The target is a DUF3224 domain-containing protein from Pseudomonadota, with this sequence: MKHHSKGAFEVKLQPLDAYNRTEGSGLGRMSIDKQFHGELDATSQGEMLHAGNSKGSGGYVAIERVTGTLDGRRGAFSLQHNATMTNGVPYLDIIVVPGSGSGELVGLDGTMKIIIEAGGKHFYEFDYELAQ

The starting design is an 85-residue helical minibinder: GESVEEEIERRAREAYKEPEKAGELLRFAAEAIRSGREEEVLEAIRSSPVLREVLRFMIVVVEFFPKSPEEQRNFREVYELFESQ

Predicted complex (target, then binder):
């Protein structure tokens, strides 16, 4: 059975010390902390590796662990991000890390979209299935 | 009072500790550029490792986690100056 859940979220990013300091690499790290509201009522913590350049191109990868309640089911799961910016054109793919569901969310599989509205508010749409 | 370079350095140190404050830094720097003081902003970029670190992480923040179109515009104006060197 396919589900579609949505809501708002806040995100806090903090730079972390880079341990790969290759000259000209452009590599960096940030921590991710989120508060999800709505049909996903949860917090997450994660880490991001990023690289970019001065010409509007770059990318990041991230993994975050989400803990809370999804449509009334309590548990946790992980999301992984793959994101690029190519000459100002963004691409973002967010999926449930295979096998990462726990508690009432065992067997969770899905994808998430991020929508950013005027004024800078962040929203998610989460399309998922839950193996019972 | 503070020079443009001194204020940019202070704001860069604040934004490094609290990335939410990067918008204020970018607004100040972009306004300085628009008012004909871009050489002072460029000198701050050249002389401040902390400012350069803030500008680097702001690439991903502005492009993937934007707060406003104004912040994106301000960032791009400052970052174009950074890449011109």
């Amino acid at each position: 059975m396919k589900h579609h859940s949505k809501g708002a979220f806040e995100v806090k990013l903090q730079p972390l010390d880079a341990y790969n300091r290759t000259e000209g690499s452009g590599l960096g790290r940030m921590s991710i902390d989120k508060q999800f509201h709505g049909e996903l009522d949860a917090t997450s913590q994660g880490e991001m590796l990023h690289a970019g350049n001065s010409k509007g191109s770059g990318g990041y990868v991230a993994i975050e662990r989400v803990t809370g309640t999804l449509d009334g089911r309590r548990g946790a799961f992980s999301l992984q991000h793959n994101a690029t910016m190519t000459n100002g054109v963004p691409y973002l793919d967010i999926i449930v890390v295979p096998g990462s569901g726990s508690g009432e969310l065992v067997g969770l599989d899905g994808t998430m979209k991020i929508i950013i509205e005027a004024g800078g508010k962040h929203f998610y749409e989460f399309d998922y299935e839950l193996a019972q | 009072g503070e020079s443009v370079e001194e204020e940019i350095e202070r704001r860069a140190r604040e934004a490094y500790k609290e990335p939410e404050k990067a918008g204020e830094l970018l607004r100040f720097a972009a306004e300085a550029i628009r008012s004909g003081r871009e050489e002072e902003v460029l000198e701050a970029i050249r002389s401040s490792p902390v400012l350069r670190e803030v500008l680097r992480f702001m690439i991903v923040v502005v492009e993937f986690f934007p707060k406003s179109p104004e912040e994106q515009r301000n960032f791009r104006e400052v970052y174009e100056l950074f890449e011109s060197q």

The site is mostly a face of the target's strands. It offers nonpolar and aromatic side chains (Val11, Leu13, Pro15, Met30, Met48, His50, Tyr60, Ala83, Met85, Ile116), beside a glycine-rich stretch from Gly52 to Gly59. The binder meets it mainly with helix 4 and the following loop, with further contacts from helices 1, 2 and 5. All structures here are models, so every effect on binding is a prediction rather than a measurement.

Each variant is built on, and compared with, the best design so far, called the reference. Substitutions are always in the binder.

What does Ile59→Arg do, where the isoleucine of helix 4 rests against target Gly52?

Prediction: Affinity is essentially unchanged, and the starting design remains the reference. Arg59 keeps the contact and adds a hydrogen bond to the backbone of target Asn53. That bond may earn little because water could satisfy the same groups.

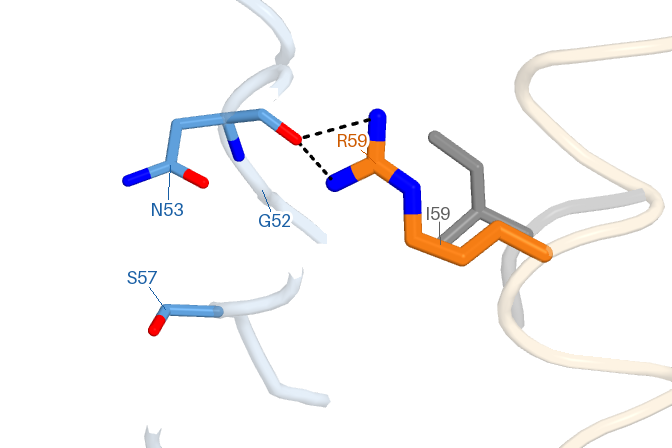
Ile59→Arg near target Gly52, Asn53 and Ser57, with the old side chain gray, the new one orange and target residues blue. Dashes in these pictures mark polar contacts in a single prediction; the discussion ignores those that don't recur across predictions.

How does Tyr16→Val/Pro19→Asp/Phe65→Ile/Tyr79→Glu fare? Tyr16 touches target Pro15, Pro19 meets target Gln14 and Pro15, and Tyr79 lies against target Ser54. Phe65, just past helix 4, sits among target Val11, Leu13, Met48 and Tyr60.

Prediction: The modelled interface deteriorates sharply, and no reliable binding arrangement emerges. Isoleucine may be too small for the hydrophobic space around Phe65, though the other substitutions could share the blame.

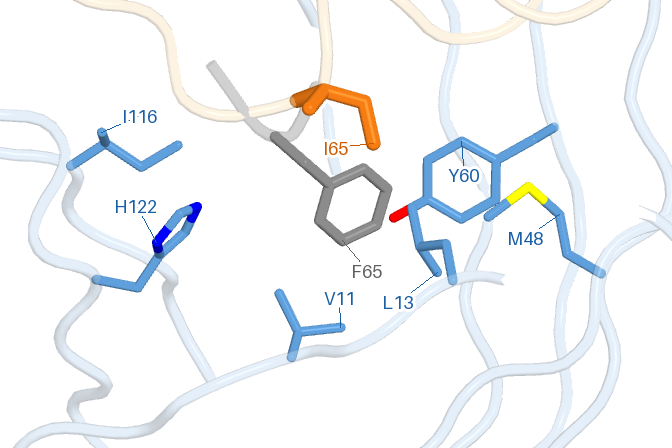
Phe65→Ile, laid onto the reference pose, among target Val11, Leu13, Met48 and Tyr60.

What follows from Val60→Asn, given that this helix 4 valine nestles against target Met48, His50 and Tyr60?

Prediction: Affinity falls steeply, and the binder cannot be placed with confidence. Asparagine is close to valine in size, so polarity is the likely problem: its amide would give up water to enter largely nonpolar surroundings.

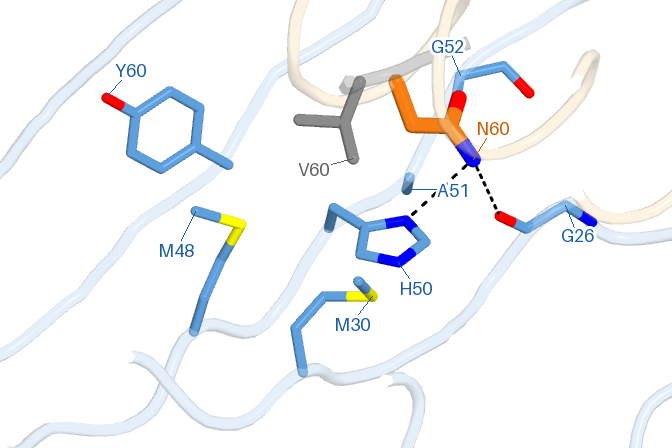
Val60→Asn with target Met48, His50 and Tyr60.

What is the effect of Lys17→Arg/Pro19→Gln/Phe57→Ile/Glu83→Ala? Lys17 grazes target Gln14, Pro19 meets target Gln14 and Pro15, Phe57 covers target Pro15 and Met30, and Glu83 hydrogen-bonds to target Ser54.

Prediction: This variant is expected to be a weaker binder. The pose shifts, with Gln19 bonding to the backbone of target Val11, Ile57 meeting target Met30 and His50, and binder Glu20 forming a salt bridge with target Lys12. Meanwhile Phe64 loses target Thr84 and Phe65 loses target Met48, so the new polar links may not repay the lost packing.

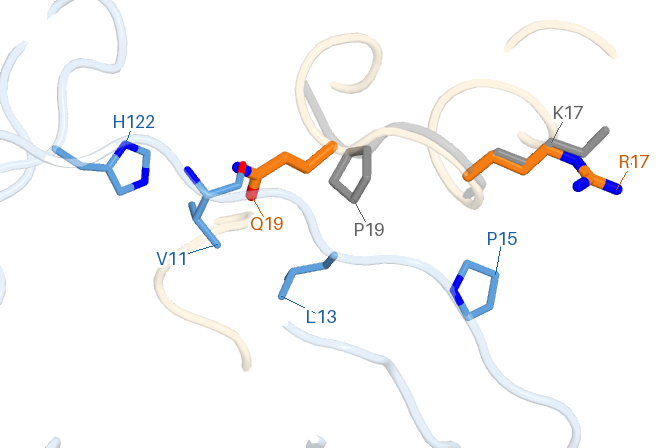
Pro19→Gln and Lys17→Arg near target Val11, Leu13 and Pro15, with the old binder laid onto the new pose.

How does the complex respond to Lys17→Ala/Val61→Phe/Phe64→Val/Pro66→His? Lys17 brushes target Gln14, Val61 touches target Met30, and Pro66 leans on target Ile116. Phe64, in helix 4, lies against target Tyr60, Ala83, Thr84 and Met85.

Prediction: The combination is computed to be highly unfavorable, leaving the pose uncertain. A gap at position 64 and crowding at 61 are both plausible, but cannot be told apart.

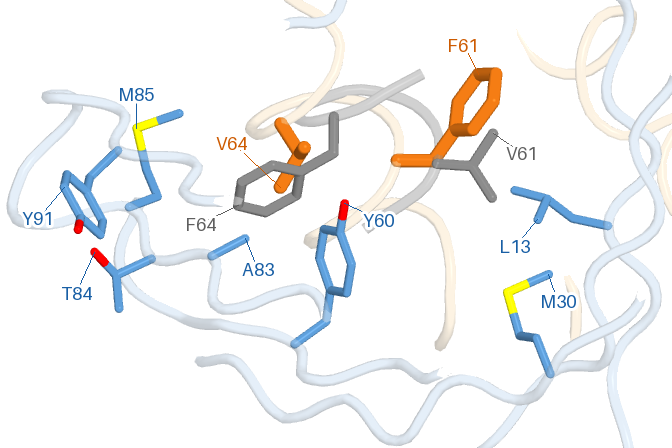
Phe64→Val and Val61→Phe with target Leu13, Met30, Tyr60 and Met85.

What about Val60→Glu/Phe64→Asp? These residues lie a helical turn apart and both contact target Tyr60, with the valine also reaching target Met48 and His50, and the phenylalanine target Ala83 through Met85.

Prediction: The pair is predicted to diminish binding greatly, and no dependable complex forms. Burying carboxylates against this mostly nonpolar surface is probably costly.

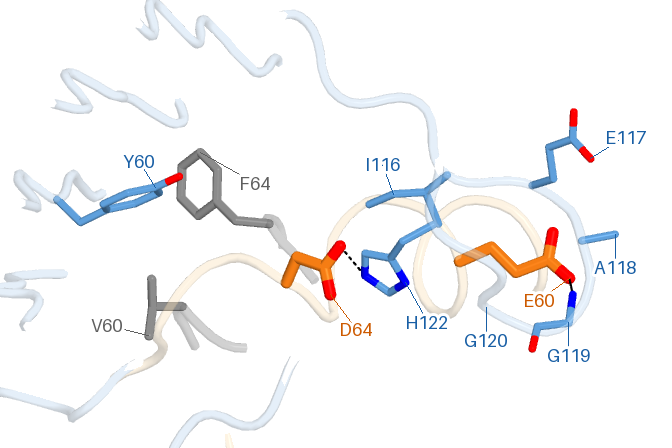
Phe64→Asp and Val60→Glu, shown with target Tyr60, Ile116 and His122.

Where does Pro19→Glu/Phe57→Ile/Phe64→Asp/Lys67→Gly lead? Pro19 and Phe57 flank target Pro15, Phe64 occupies the patch by target Tyr60 and Ala83, and the Lys67 backbone bonds to that of target Gly120.

Prediction: A much weaker binder is expected, with no trustworthy pose. An earlier variant carrying Ile57 still docked, which turns suspicion toward the new charges, especially Asp64, or a loop loosened by glycine.

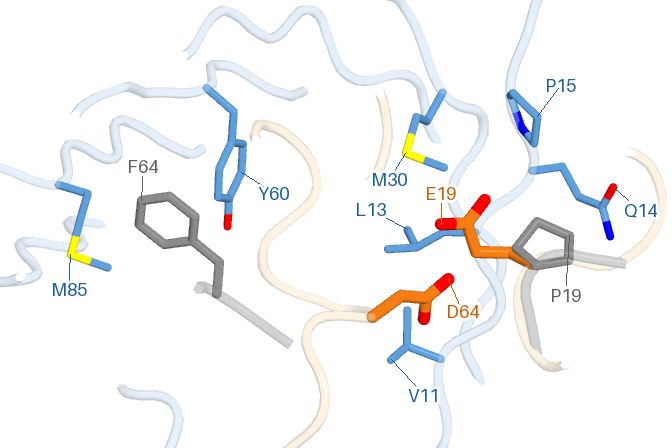
Phe64→Asp and Pro19→Glu, laid onto the reference pose, with target Gln14, Pro15, Tyr60 and Met85.

What comes of Lys17→Tyr/Pro19→Val/Ile59→Arg/Glu63→Trp? Lys17 skims target Gln14, Pro19 meets target Gln14 and Pro15, and in helix 4 Ile59 and Glu63 touch target Gly52 and Met85, respectively.

Prediction: The modelled interface improves, and this variant becomes the reference. Trp63 spreads over target Gly56, Ser57, Gly58 and Met85, where the glycines leave backbone open to a flat ring. Tyr17 hydrogen-bonds to target Asp17, Val19 meets target Leu13 and Pro15, and Arg59 again bonds to target Asn53. Binder Tyr16 eases off target Pro15, and Lys67 loses its bond to target Gly120. Arg59 was neutral alone, so the gain probably comes from the others.

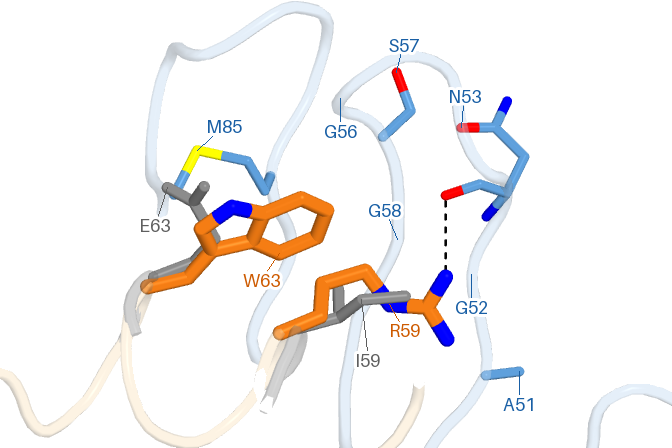
Glu63→Trp and Ile59→Arg beside target Gly52, Asn53, Gly56, Ser57, Gly58 and Met85.

How does Tyr16→Lys/Arg56→Ala/Arg59→Met/Glu83→Met compare? Tyr16 only brushes target Pro15 and Asp17, and Arg56 target His50. Arg59 bonds to the backbone of target Asn53, while Glu83 rests on target Ser54 and Lys55.

Prediction: Affinity falls. In a shifted pose, Ala56 meets target Gly52 and Asn53, Met59 moves onto the surface Trp63 covers in the reference, and Lys16 and Met83 make little contact. Tyr17 loses target Asp17 and Phe57 loses target Pro15, which may account for the decline.

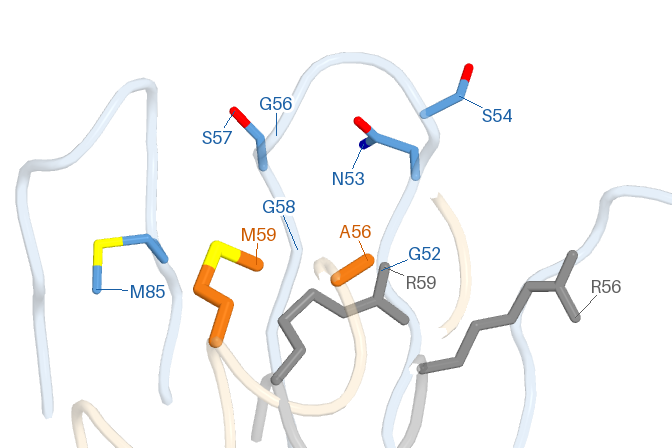
Arg59→Met and Arg56→Ala with target Gly52, Asn53, Gly56, Ser57, Gly58 and Met85.

What does Lys67→Gln change, now that this loop lysine hydrogen-bonds to the backbone of target Val11?

Prediction: The substitution is computed to be about neutral, and the reference stands. Gln67 only skirts target Gly119, Gly120 and His122, suggesting that the lysine's bond contributes little.

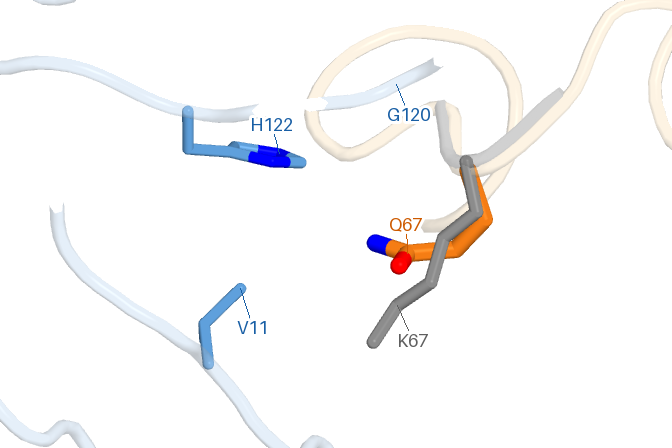
Lys67→Gln near target Val11, Gly120 and His122.

What happens with Val19→Ala/Val60→Ala/Trp63→Arg/Tyr79→Trp? Val19 touches target Leu13 and Pro15, Val60 meets target Met48 and His50, Trp63 covers target Gly56 through Gly58 and Met85, and Tyr79 bonds to the backbone of target Asn53.

Prediction: Affinity drops sharply, and the binder finds no convincing placement. The alanines and arginine together give up considerable hydrophobic surface, a likely cause, although no substitution is isolated.

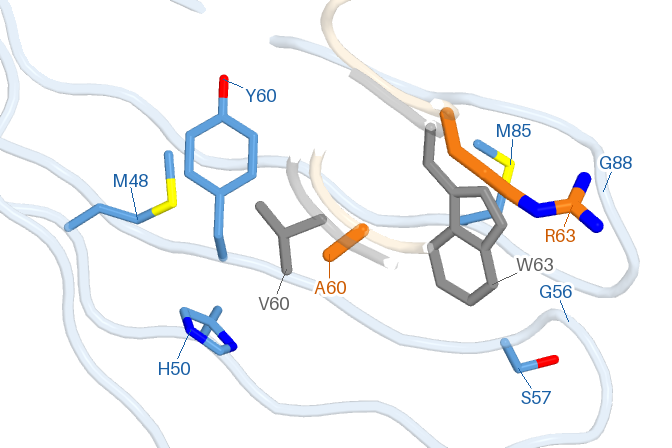
Trp63→Arg and Val60→Ala with target Met48, His50, Gly56, Ser57 and Met85.

What results from Tyr17→Met/Phe64→Leu? The tyrosine lies against target Asp17 and bonds to it, and the phenylalanine contacts target Tyr60, Ala83, Thr84 and Met85.

Prediction: The modelled interface deteriorates severely, without a settled pose. Leucine is nonpolar too, so position 64 may need a ring's size and flatness, though losing the Tyr17 bond could also matter.

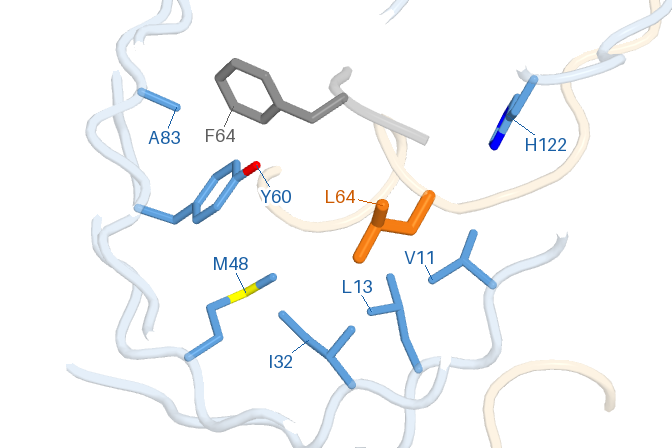
Phe64→Leu, laid onto the reference pose, with target Met48, Tyr60 and Ala83.

How does Val61→Asn/Pro66→Ala/Lys67→Gly/Glu83→Ala perform? Val61 touches target Leu13 and Met30, Pro66 meets target Ile116 and His122, Lys67 bonds to target Val11, and Glu83 lies by target Ser54 and Lys55.

Prediction: These changes are computed to be strongly unfavorable, and the docking is unreliable. Asn61 brings an amide to a nonpolar contact, while the changes at 66 and 67 may slacken the loop carrying Phe65.

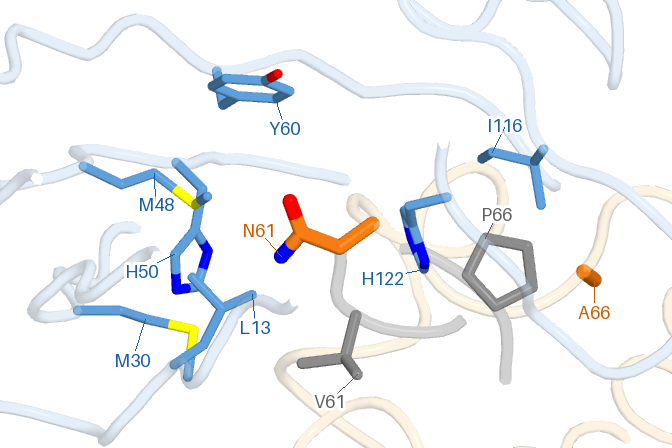
Val61→Asn and Pro66→Ala with target Leu13, Met30, Ile116 and His122.

What is the consequence of Tyr16→Glu, at a helix 1 position in only glancing contact with target Pro15 and Asp17?

Prediction: The substitution is predicted to boost binding, and it enters the reference. Glu16 lies near target Asp17, a pairing of like charges that would normally repel. Lys67 regains its backbone bond to target Gly120, but the local contacts do not explain the gain.

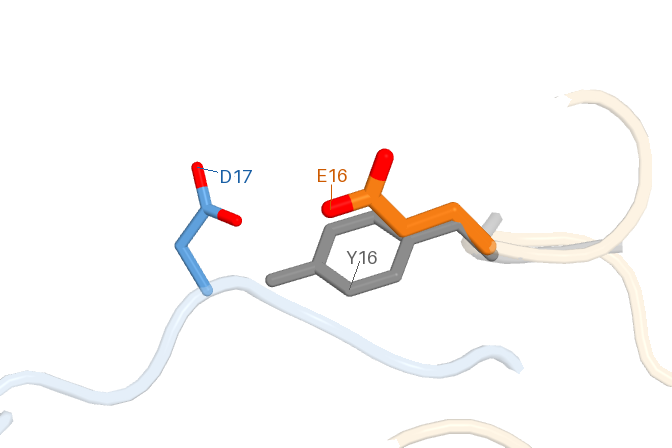
Tyr16→Glu beside target Asp17.

How does Val19→Glu/Phe64→Asp turn out, with the valine against target Leu13 and Pro15 and the ring against target Tyr60, Ala83, Thr84 and Met85?

Prediction: This is expected to be a far weaker binder, with no credible pose. Both substitutions put charge on nonpolar contacts, which probably disrupts them.

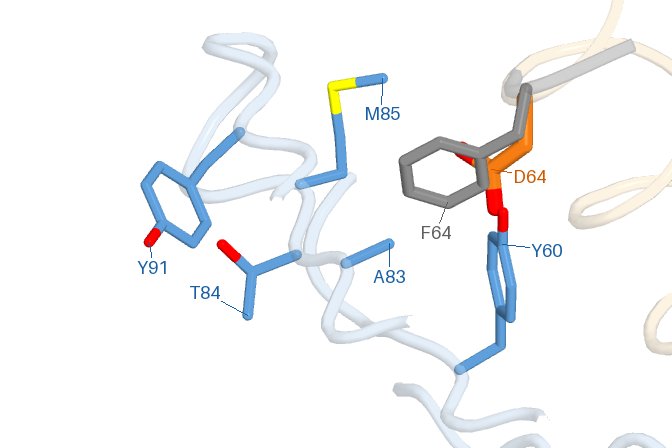
Phe64→Asp, laid onto the reference pose, with target Tyr60, Ala83, Thr84 and Met85.

What does Arg59→Gln/Val60→Ile do? Arg59 touches target Gly52 and bonds to the backbone of target Asn53, while Val60 contacts target Met48 and His50.

Prediction: Affinity rises, and both substitutions join the reference. Gln59 keeps the backbone bond, and Ile60 extends the valine's contacts to target Met30, Gly59 and Tyr60, although Phe64 loses target Met85. The extra carbon probably fills the hydrophobic space better, but the glutamine may contribute too.

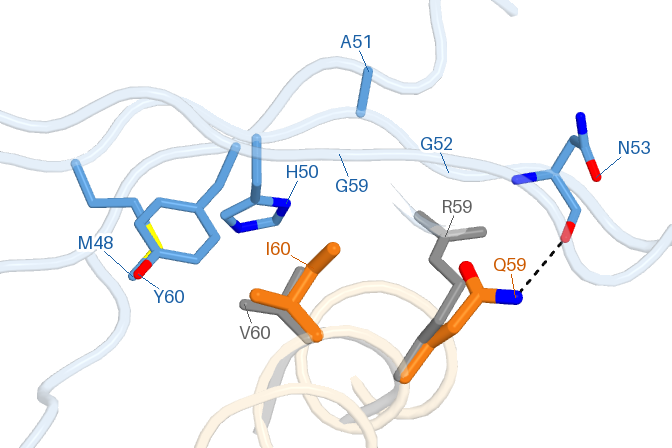
Val60→Ile and Arg59→Gln with target Met48, His50, Asn53, Gly59 and Tyr60.

What is the effect of Val19→Met/Trp63→Tyr/Lys67→Leu/Glu83→Ser? Val19 meets target Leu13 and Pro15, Trp63 covers target Gly56 through Gly58 and Met85, the Lys67 backbone bonds to target Gly120, and Glu83 touches target Ser54.

Prediction: The modelled interface deteriorates greatly. Met19 and Ser83 form backbone bonds to target Gln14 and Lys55, but Leu67 makes no lasting contact and Ile60 loses target Met30. Tyr63 touches target Met85 and Gly88, leaving the stretch that tryptophan covered, which may be part of the cost.

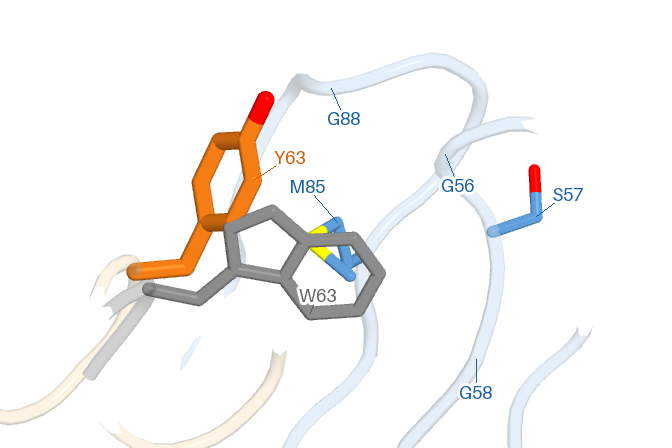
Trp63→Tyr with target Gly56, Ser57, Gly58, Met85 and Gly88.

What happens with Trp63→Gln alone, where the ring lies across target Gly56, Ser57, Gly58 and Met85?

Prediction: The change is predicted to diminish binding. Gln63 keeps target Met85 and bonds to the backbone of target Gly56, but covers less surface, and Ile60 loses target Met48, Gly59 and Tyr60. Tryptophan thus seems to supply its own packing and help seat the helix.

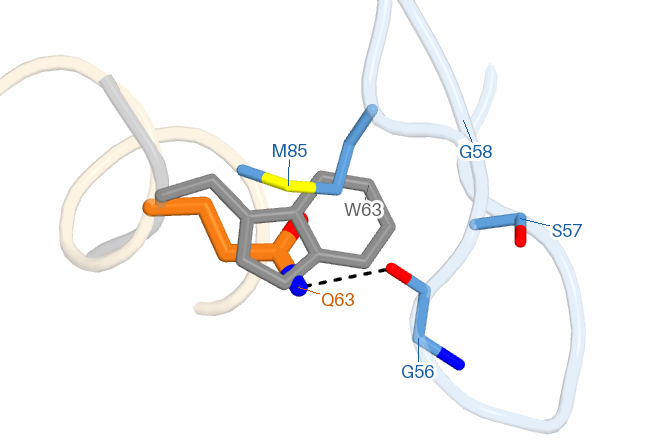
Trp63→Gln with target Gly56, Ser57, Gly58 and Met85.

How does Phe57→Leu/Phe64→Glu fare, when the first ring contacts target Pro15 and Met30 and the second target Tyr60, Ala83 and Thr84?

Prediction: Affinity falls a long way, and the binder's position cannot be established. Glu64 is the likelier cause, since every variant lacking Phe64 suffers similarly, though always with other substitutions present.

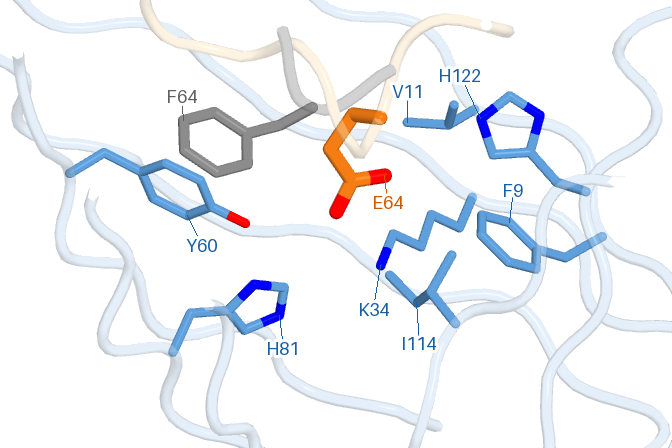
Phe64→Glu, shown with target Val11, Tyr60 and His122.

The best design overall carries Tyr16→Glu/Lys17→Tyr/Pro19→Val/Ile59→Gln/Val60→Ile/Glu63→Trp. It has a confidently modelled interface and is expected to be a much stronger binder than the starting design.

Its sequence is: GESVEEEIERRAREAEYEVEKAGELLRFAAEAIRSGREEEVLEAIRSSPVLREVLRFMQIVVWFFPKSPEEQRNFREVYELFESQ

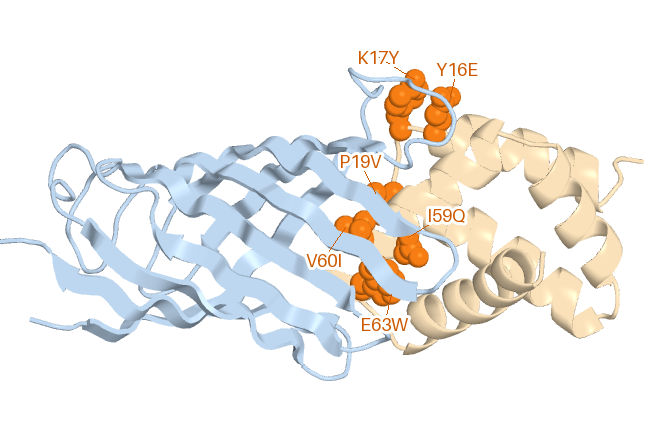
The whole final complex, with the target pale blue, the binder pale orange and side chains that differ from the start as orange spheres.

The predictions favor a binder that lays a hydrophobic helix face across the target's strands. Position 60 suits a branched nonpolar side chain, with isoleucine reaching target Met30, Met48, His50 and Tyr60. Position 63 suits tryptophan over target Gly56 through Gly58 and Met85. Phe64, against target Tyr60 and Ala83, also appears central, while Phe57, Val61, Phe65 and Pro66 complete the surface, though these five were changed only in combinations.

Around that core, the favored design has Val19 against target Leu13 and Pro15, Tyr17 bonded to target Asp17, and Gln59 bonded to the backbone of target Asn53. Glutamate is preferred to tyrosine at 16 for unclear reasons, and 67 accepts lysine or glutamine. The predictions argue against polar or charged side chains at 60 and 64, smaller replacements for the rings at 63 to 65, and trading broad packing for extra hydrogen bonds.